Designing an antibody Fv against a DUF1798 protein

The target is a DUF1798 domain-containing protein from Bacillaceae: MELITSSKELLTLLEECMERFNKHEVKPEKTEEYFFNQVKPSFERATTSIQIWKPLANDWIIKNKPKYIHVTQLDSTIEHIEQVVLQSFYRDINRQRFYNLHHSVEYVVESILDEMESED

The starting Fv, numbered sequentially along each chain: VH: EVQLVESGGGLVQPGGSLRLSCAASGFTYKPPELNWVRQAPGKGLEWVSWINPFGDVIYYADSVKGRFTISRDNAKNSLSLQMNSLRDEDTAVYYCAREFFEGRQGGMDVWGQGTTVTVSS VL: DIQMTQSPSSVSASVGDRVTITCRASQGISKYLAWYQQKPGKAPKFLIYAASKLYSGVPSRFSGSGSGTDFTLTISSLQPEDFATYYCLQLKSTPDTFGGGTKVEIK

Modelled complex:
Amino acid sequence: MELITSSKELLTLLEECMERFNKHEVKPEKTEEYFFNQVKPSFERATTSIQIWKPLANDWIIKNKPKYIHVTQLDSTIEHIEQVVLQSFYRDINRQRFYNLHHSVEYVVESILDEMESED
Amino acid sequence: EVQLVESGGGLVQPGGSLRLSCAASGFTYKPPELNWVRQAPGKGLEWVSWINPFGDVIYYADSVKGRFTISRDNAKNSLSLQMNSLRDEDTAVYYCAREFFEGRQGGMDVWGQGTTVTVSS
Amino acid sequence: DIQMTQSPSSVSASVGDRVTITCRASQGISKYLAWYQQKPGKAPKFLIYAASKLYSGVPSRFSGSGSGTDFTLTISSLQPEDFATYYCLQLKSTPDTFGGGTKVEIK
Repeated sequence: MELITSSKELLTLLEECMERFNKHEVKPEKTEEYFFNQVKPSFERATTSIQIWKPLANDWIIKNKPKYIHVTQLDSTIEHIEQVVLQSFYRDINRQRFYNLHHSVEYVVESILDEMESED
Repeated sequence: EVQLVESGGGLVQPGGSLRLSCAASGFTYKPPELNWVRQAPGKGLEWVSWINPFGDVIYYADSVKGRFTISRDNAKNSLSLQMNSLRDEDTAVYYCAREFFEGRQGGMDVWGQGTTVTVSS
Repeated sequence: DIQMTQSPSSVSASVGDRVTITCRASQGISKYLAWYQQKPGKAPKFLIYAASKLYSGVPSRFSGSGSGTDFTLTISSLQPEDFATYYCLQLKSTPDTFGGGTKVEIK
């Protein structure tokens, strides 16, 4: 329901970040124009999605006690989402580290979706 | 092709310690969930432990909690099981096994050939 | 903990026979059940996942069914290579638990 929708929105955002990171091999110039026109809107979209998703995910994990994830991962997952968004624009980390952050978020969010869909 | 190879088995006295390793090859860039499963001589399969891709969520069977520690090193594609305070009932063949990617749907699809631990006075 | 009761513990059968093995979970596990085949001295082989889905490369004579608490593995026409011990595994909640096994023996 609302958790499914917000989880899918986060996965869409993550895929956009992966595409952006992979599109350019050279770090972009860090200008105020780049920040305000491109970085800030994406980061605000992410924080809005997190504000919807986090309490729903927390309540669902506590109630259902899924095998693959634990509520203690939520704070780190949120931090990793924020880093994935920022680093998809700034590329201040290497490819392997970006992929690891992306994978850690994807793992938690997909685990929730998979558990909810398999219960049907 | 994904392959798993266990090592580190041997003969040990009760109360002793032993460290098992599982070397993985053929993984793609996403490390999988990994399991230890054991089988005592002439007995069925017993799940021992599970570790997620990142090492931050871990589960143990009650029979080994507090005595066994699972860990992984993704840079080396290796899985470890530190076994302390070993008992006669820990005698078994120990397998490492990869969780199937459809793991929310269930199963361990790739298994090593096992390493034998014998706990005997 | 979820206990898996597997039956029968053994069955004697001939090539060509239909063999049915059951597992019962002590609580509902939805479709979080896998089936394995194991021959002496070998690691288990993955057969069925999600109660009824055939793993890649497994012959179509193997099938699984069930949901909730009662599950069945069926071998429609037993072949010489199918003489082995079969295990179910629940993966709904930790600890993961295997059934006690069913040895399929040549008659």

All structures and binding effects here come from computed models of the complex, not from measurements.

1. The first design carries VH K30S/VL T94E. VH K30 rests against target H103 and forms a salt bridge with E106, while VL T94 touches target K67. The pair is predicted to be very harmful, and the starting Fv remains the working design. No reliable binding pose emerges, so contacts cannot show which mutation is responsible.

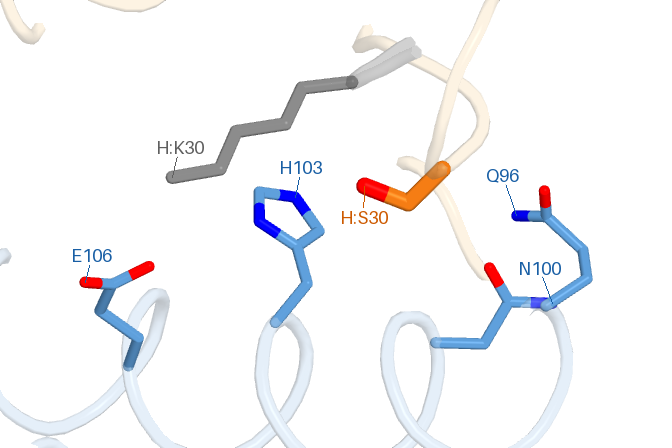
VH K30S near target H103 and E106, with the old side chain gray, the new one orange and target residues blue. Here and below, any dashes link polar atoms that lie close in one sampled model; only those that persist from model to model count as bonds in the text.

2. VH D56Y/V57K alters CDR-H2, where V57 packs against target Q73 and VH D56 grazes it. The design underperforms badly in silico, with no dependable placement of the Fv. Added bulk and a more positive charge may both fit poorly here.

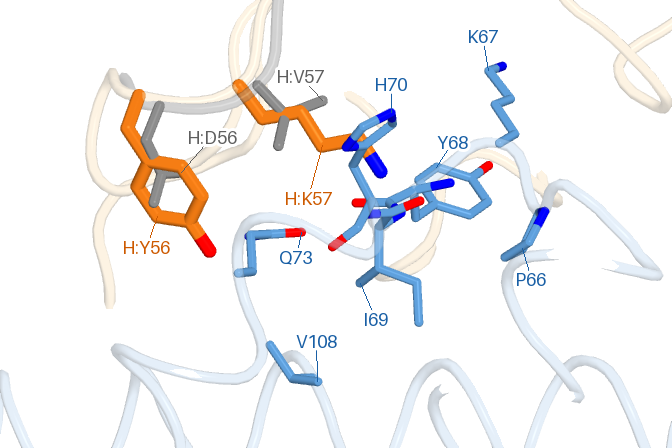
VH D56Y/V57K overlaid on the earlier pose, near target I69, H70 and Q73.

3. VH K30T/G103W replaces the lysine that contacts target H103 and E106, along with a CDR-H3 glycine that has no consistent partner. The mutations are predicted to destabilize the complex severely, leaving its geometry uncertain. Glycine permits backbone shapes that tryptophan disfavors, so a distorted loop is one possible cause.

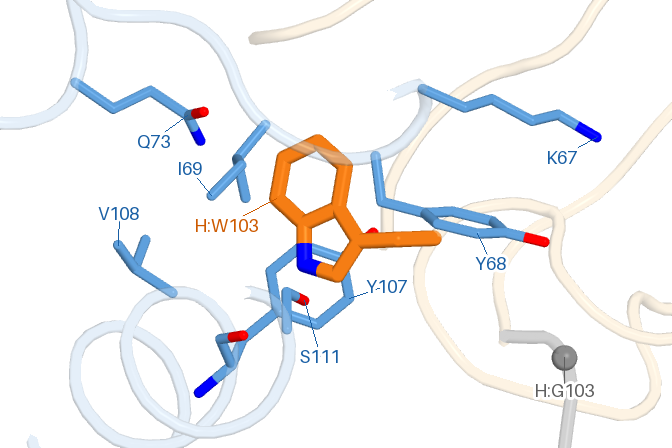
VH G103W overlaid on the earlier pose, near target Y68, Y107 and S111.

4. VH K30Y/VL Y32V changes the same lysine and a tyrosine that hydrogen-bonds to target E115. The combination is predicted to be deleterious. The modelled pose is unreliable, but valine lacks the tyrosine's reach and hydroxyl, which may contribute.

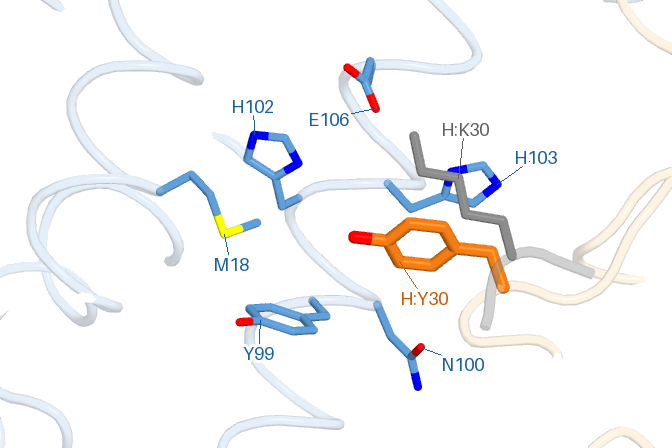
VH K30Y with target Y99, H103 and E106.

5. In VH P31F/V57I, the original proline skims target H103 and the valine contacts target Q73. The pair is predicted to be beneficial and enters the working design. VH I57 reaches target I69 as well as Q73, whereas VH F31 only brushes target Q96, N100 and H103. Elsewhere, VH Y29 gains target Y99, VH P53 gains target H103, and the VL L91 backbone hydrogen-bonds to target K67. Broader nonpolar packing probably helps, though neither mutation can be credited alone.

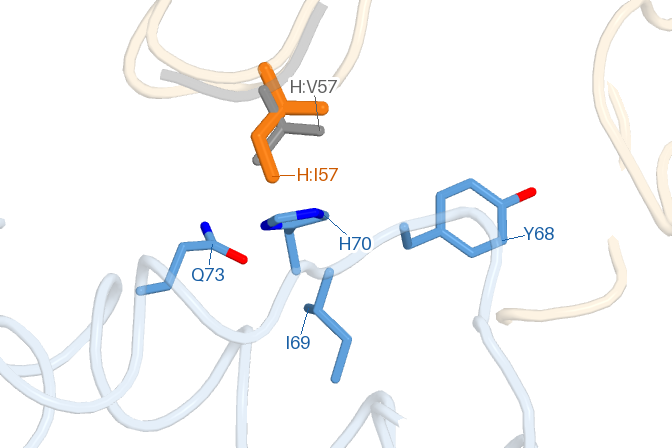
VH V57I with target I69, H70 and Q73.

6. VL Y32W/S93D replaces a tyrosine now hydrogen-bonded to target E115 and S118, and a serine lightly touching target K67. This design underperforms in silico. VL W32 still lies against target S118 but makes neither bond, VL D93 finds no stable partner, and VH I57 loses target I69. An aromatic ring alone may be insufficient against these polar residues.

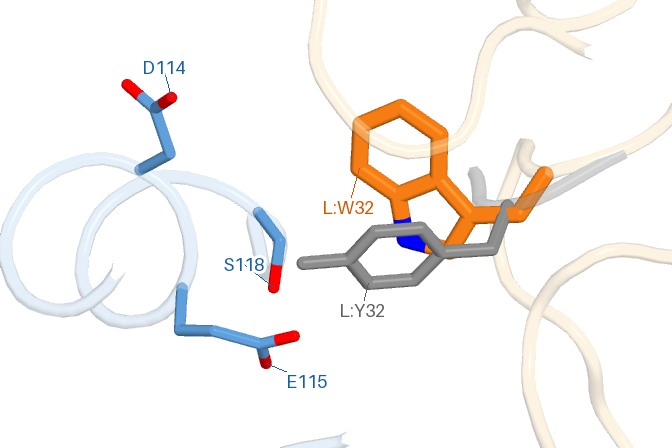
VL Y32W with target D114, E115 and S118.

7. VH R104Y/Q105R moves an arginine one step along CDR-H3. VH R104 contacts target Y68, S111 and D114, hydrogen-bonding to S111, while VH Q105 touches target S118. The change is predicted to stabilize the complex and is carried forward. VH R105 takes over the packing against target Y68 and the S111 bond, leaving VH Y104 in faint contact with target D114. VH F101 gains target E110, the VL L91 backbone bonds to target Y68, and VL Y32 trades target E115 for D114, although VH F54 loses target H103. The relocated arginine may let neighboring residues settle better.

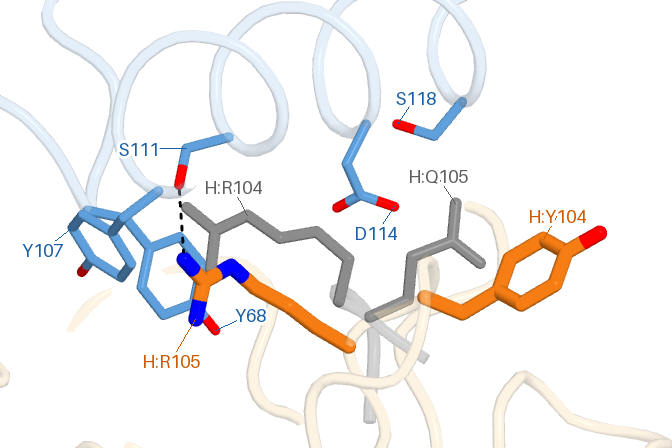
VH R104Y/Q105R with target Y68, S111, D114 and S118.

8. VH Y29S/F31Y changes two rings, the first lying against target Y99 and H103, the second against target N100. The pair is predicted to be neutral and is not kept. VH S29 retains target Y99, VH Y31 makes only glancing contacts, and VH F54 regains target H103. Small gains and losses plausibly cancel.

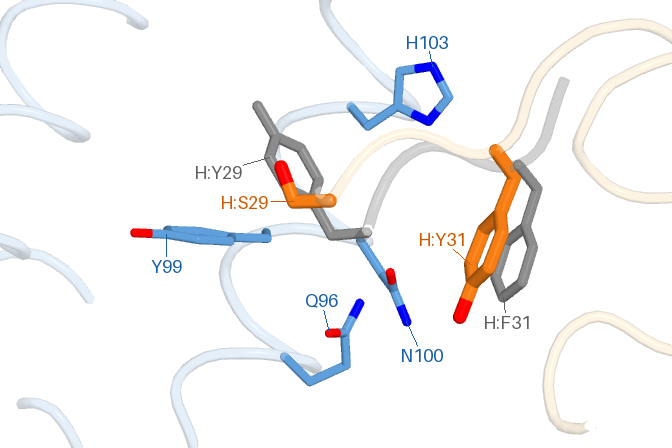
VH Y29S/F31Y with target Y99, N100 and H103.

9. VH Y29S/R105S again removes the ring beside target Y99 and H103, this time with the arginine that engages target Y68 and S111. It is predicted to be highly damaging, and no convincing pose is found. Because VH Y29S is tolerated in design 8, suspicion falls on R105S: serine is probably too short to span the arginine's partners.

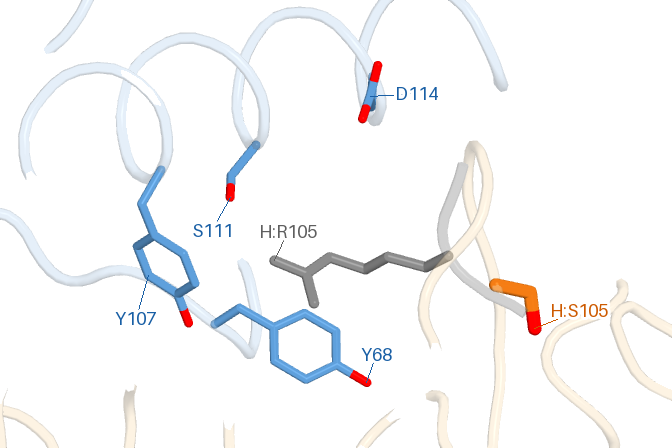
VH R105S with target Y68, Y107 and S111.

10. VH Y29W/K30N enlarges the ring touching target Y99 and H103 and replaces the lysine paired with target E106. The mutations are predicted to be harmless, but bring no gain and are left behind. VH W29 meets target R95 and Y99, and VH N30 keeps the lysine's contact with target H103. The salt bridge appears dispensable, as charge pairs exposed to water often are.

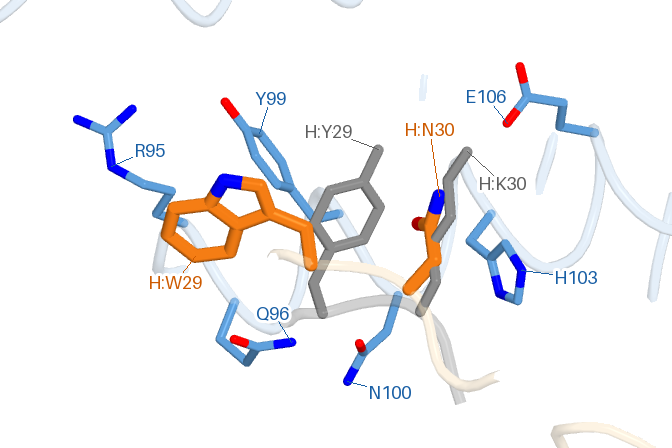
VH Y29W/K30N with target R95, Y99, H103 and E106.

11. VH P53G/F101M replaces a proline seated against target H103 and Y107 and a phenylalanine covering target Y107, E110 and S111. The design underperforms by a wide margin in silico, without a trustworthy pose. Exchanging two rigid rings for flexible residues may undo the packing around target Y107.

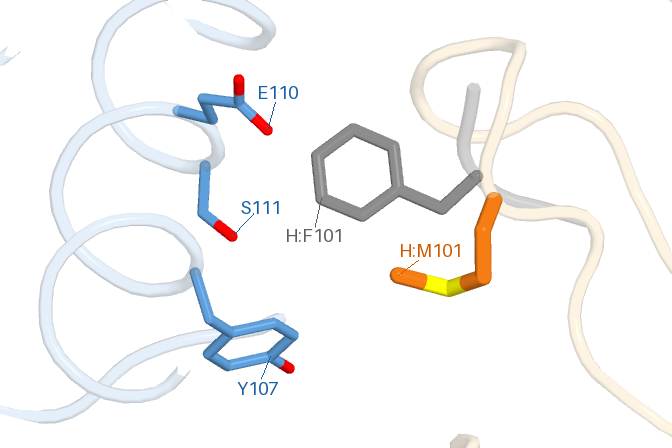
VH F101M overlaid on the earlier pose, near target Y107, E110 and S111.

12. VH K30S/E33D shortens the lysine contacting target H103 and E106, and a glutamate that touches and hydrogen-bonds to target Y107. The pair is predicted to be advantageous and joins the working design. VH S30 keeps target H103, and VH D33 preserves both interactions with target Y107. New hydrogen bonds link the VH T28 backbone to target Q96 and VH R105 to target Y107, while VH E99 gains packing against target Y68. Shorter side chains may allow a closer fit. The result also casts suspicion on VL T94E in design 1, although the background differs.

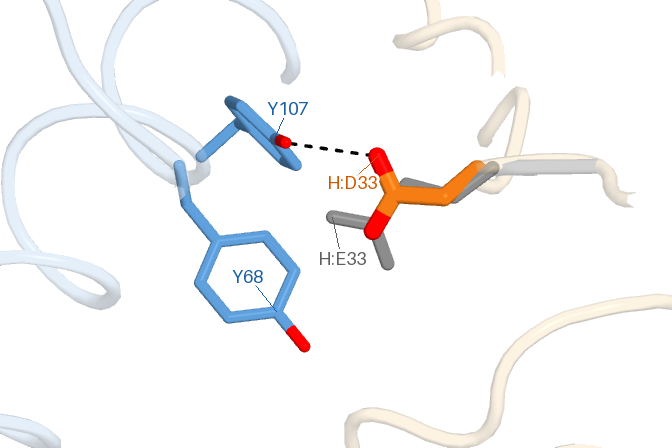
VH E33D with target Y68 and Y107.

13. VH S30L/R105W changes the serine beside target H103 and the arginine that contacts target Y68 and hydrogen-bonds to Y107 and S111. It is predicted to be strongly deleterious, and the binding mode is unresolved. A rigid indole probably cannot reproduce arginine's reach and multiple hydrogen bonds, though the leucine may also contribute.

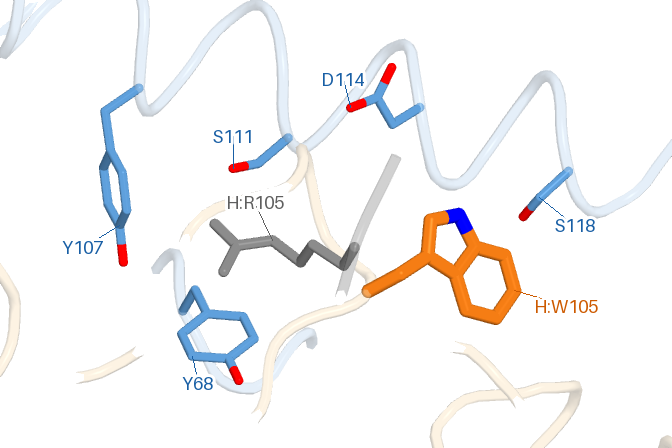
VH R105W with target Y68, Y107 and S111.

14. In VH N52D/Y59F, the original asparagine grazes target Q73 and Y107, while the tyrosine lies along target K67 and hydrogen-bonds to its backbone and to target H70. The pair is predicted to destabilize the complex greatly, and gives no credible pose. Phenylalanine lacks the hydroxyl for those bonds, and a new charge at the interface could be costly to strip of water.

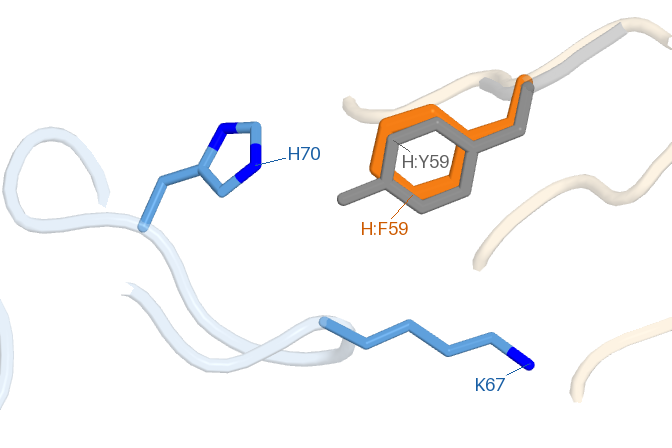
VH Y59F overlaid on the earlier pose, near target K67 and H70.

15. VH Y29T/P53G replaces the tyrosine now against target Q96 and Y99 and the proline against target H103 and Y107. The combination is predicted to be very harmful, with the Fv's position uncertain. Since VH position 29 accepts other residues and P53G also appears in design 11, losing the proline's packing and rigidity is the likelier cause.

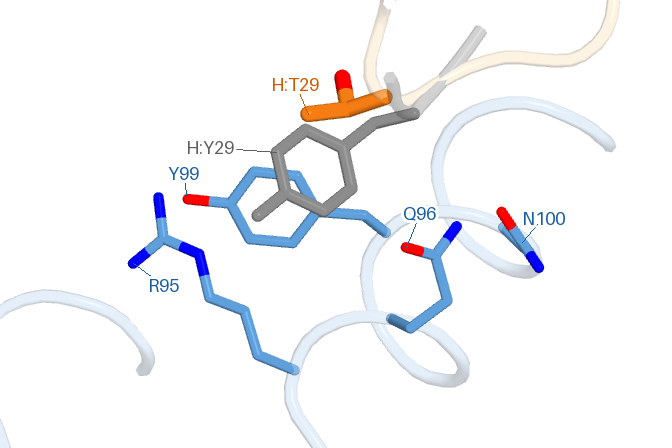
VH Y29T overlaid on the earlier pose, near target Q96 and Y99.

16. VH R105S/VL Y32F replaces the arginine bonded to target Y107 and S111 and the tyrosine bonded to target D114 and S118. The design underperforms severely in silico and yields no reliable complex. Losing polar anchors on both chains is a plausible explanation, consistent with earlier mutations at these positions.

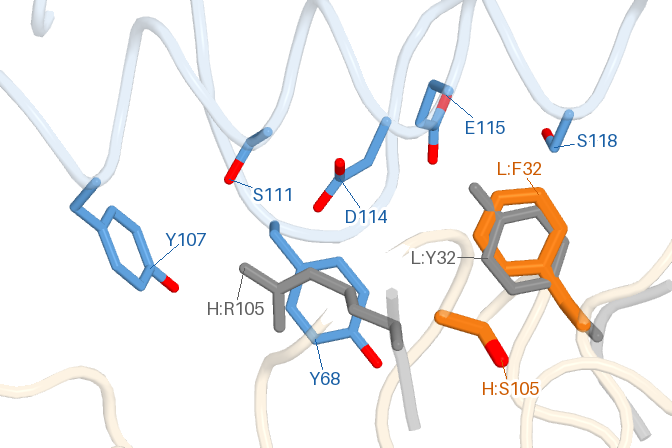
VH R105S/VL Y32F with target Y107, S111, D114 and S118.

Design 12 is the best overall and far outperforms the starting Fv in silico, with a confidently modelled interface. It carries VH K30S/P31F/E33D/V57I/R104Y/Q105R and an unchanged VL.

Its sequence: VH: EVQLVESGGGLVQPGGSLRLSCAASGFTYSFPDLNWVRQAPGKGLEWVSWINPFGDIIYYADSVKGRFTISRDNAKNSLSLQMNSLRDEDTAVYYCAREFFEGYRGGMDVWGQGTTVTVSS VL: DIQMTQSPSSVSASVGDRVTITCRASQGISKYLAWYQQKPGKAPKFLIYAASKLYSGVPSRFSGSGSGTDFTLTISSLQPEDFATYYCLQLKSTPDTFGGGTKVEIK

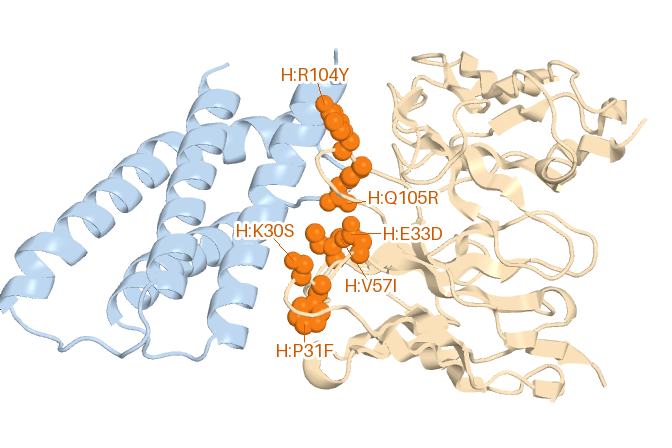
The final complex, with the target pale blue, the binder pale orange and side chains that differ from the start as orange spheres.

The predictions favor a binder that surrounds target Y68 and Y107 with rings and hydrogen-bonding groups. VH W50, P53, F54 and F101 supply packing, the carboxylates of VH D33 and E99 bond to the two tyrosines, and VH R105 spans both while bonding to target S111.

On the flanks, the models favor tyrosine at VH 59, facing target K67 and H70, and at VL 32, facing target D114 and S118. A nonpolar VH I57 meets target I69, and salt bridges join VL D96 to target K67 and VL K92 to target E115. VH positions 29 to 31 appear more permissive, and a small polar residue suffices at 30.

Because the mutations come in pairs, these preferences remain inferences. The predictions argue most consistently against replacing VH R105 or VL Y32 and against glycine at VH 53. More tentatively, they disfavor removing the VH Y59 hydroxyl, adding bulk at VH G103, or introducing charge at VH 52, VH 57 or VL 94.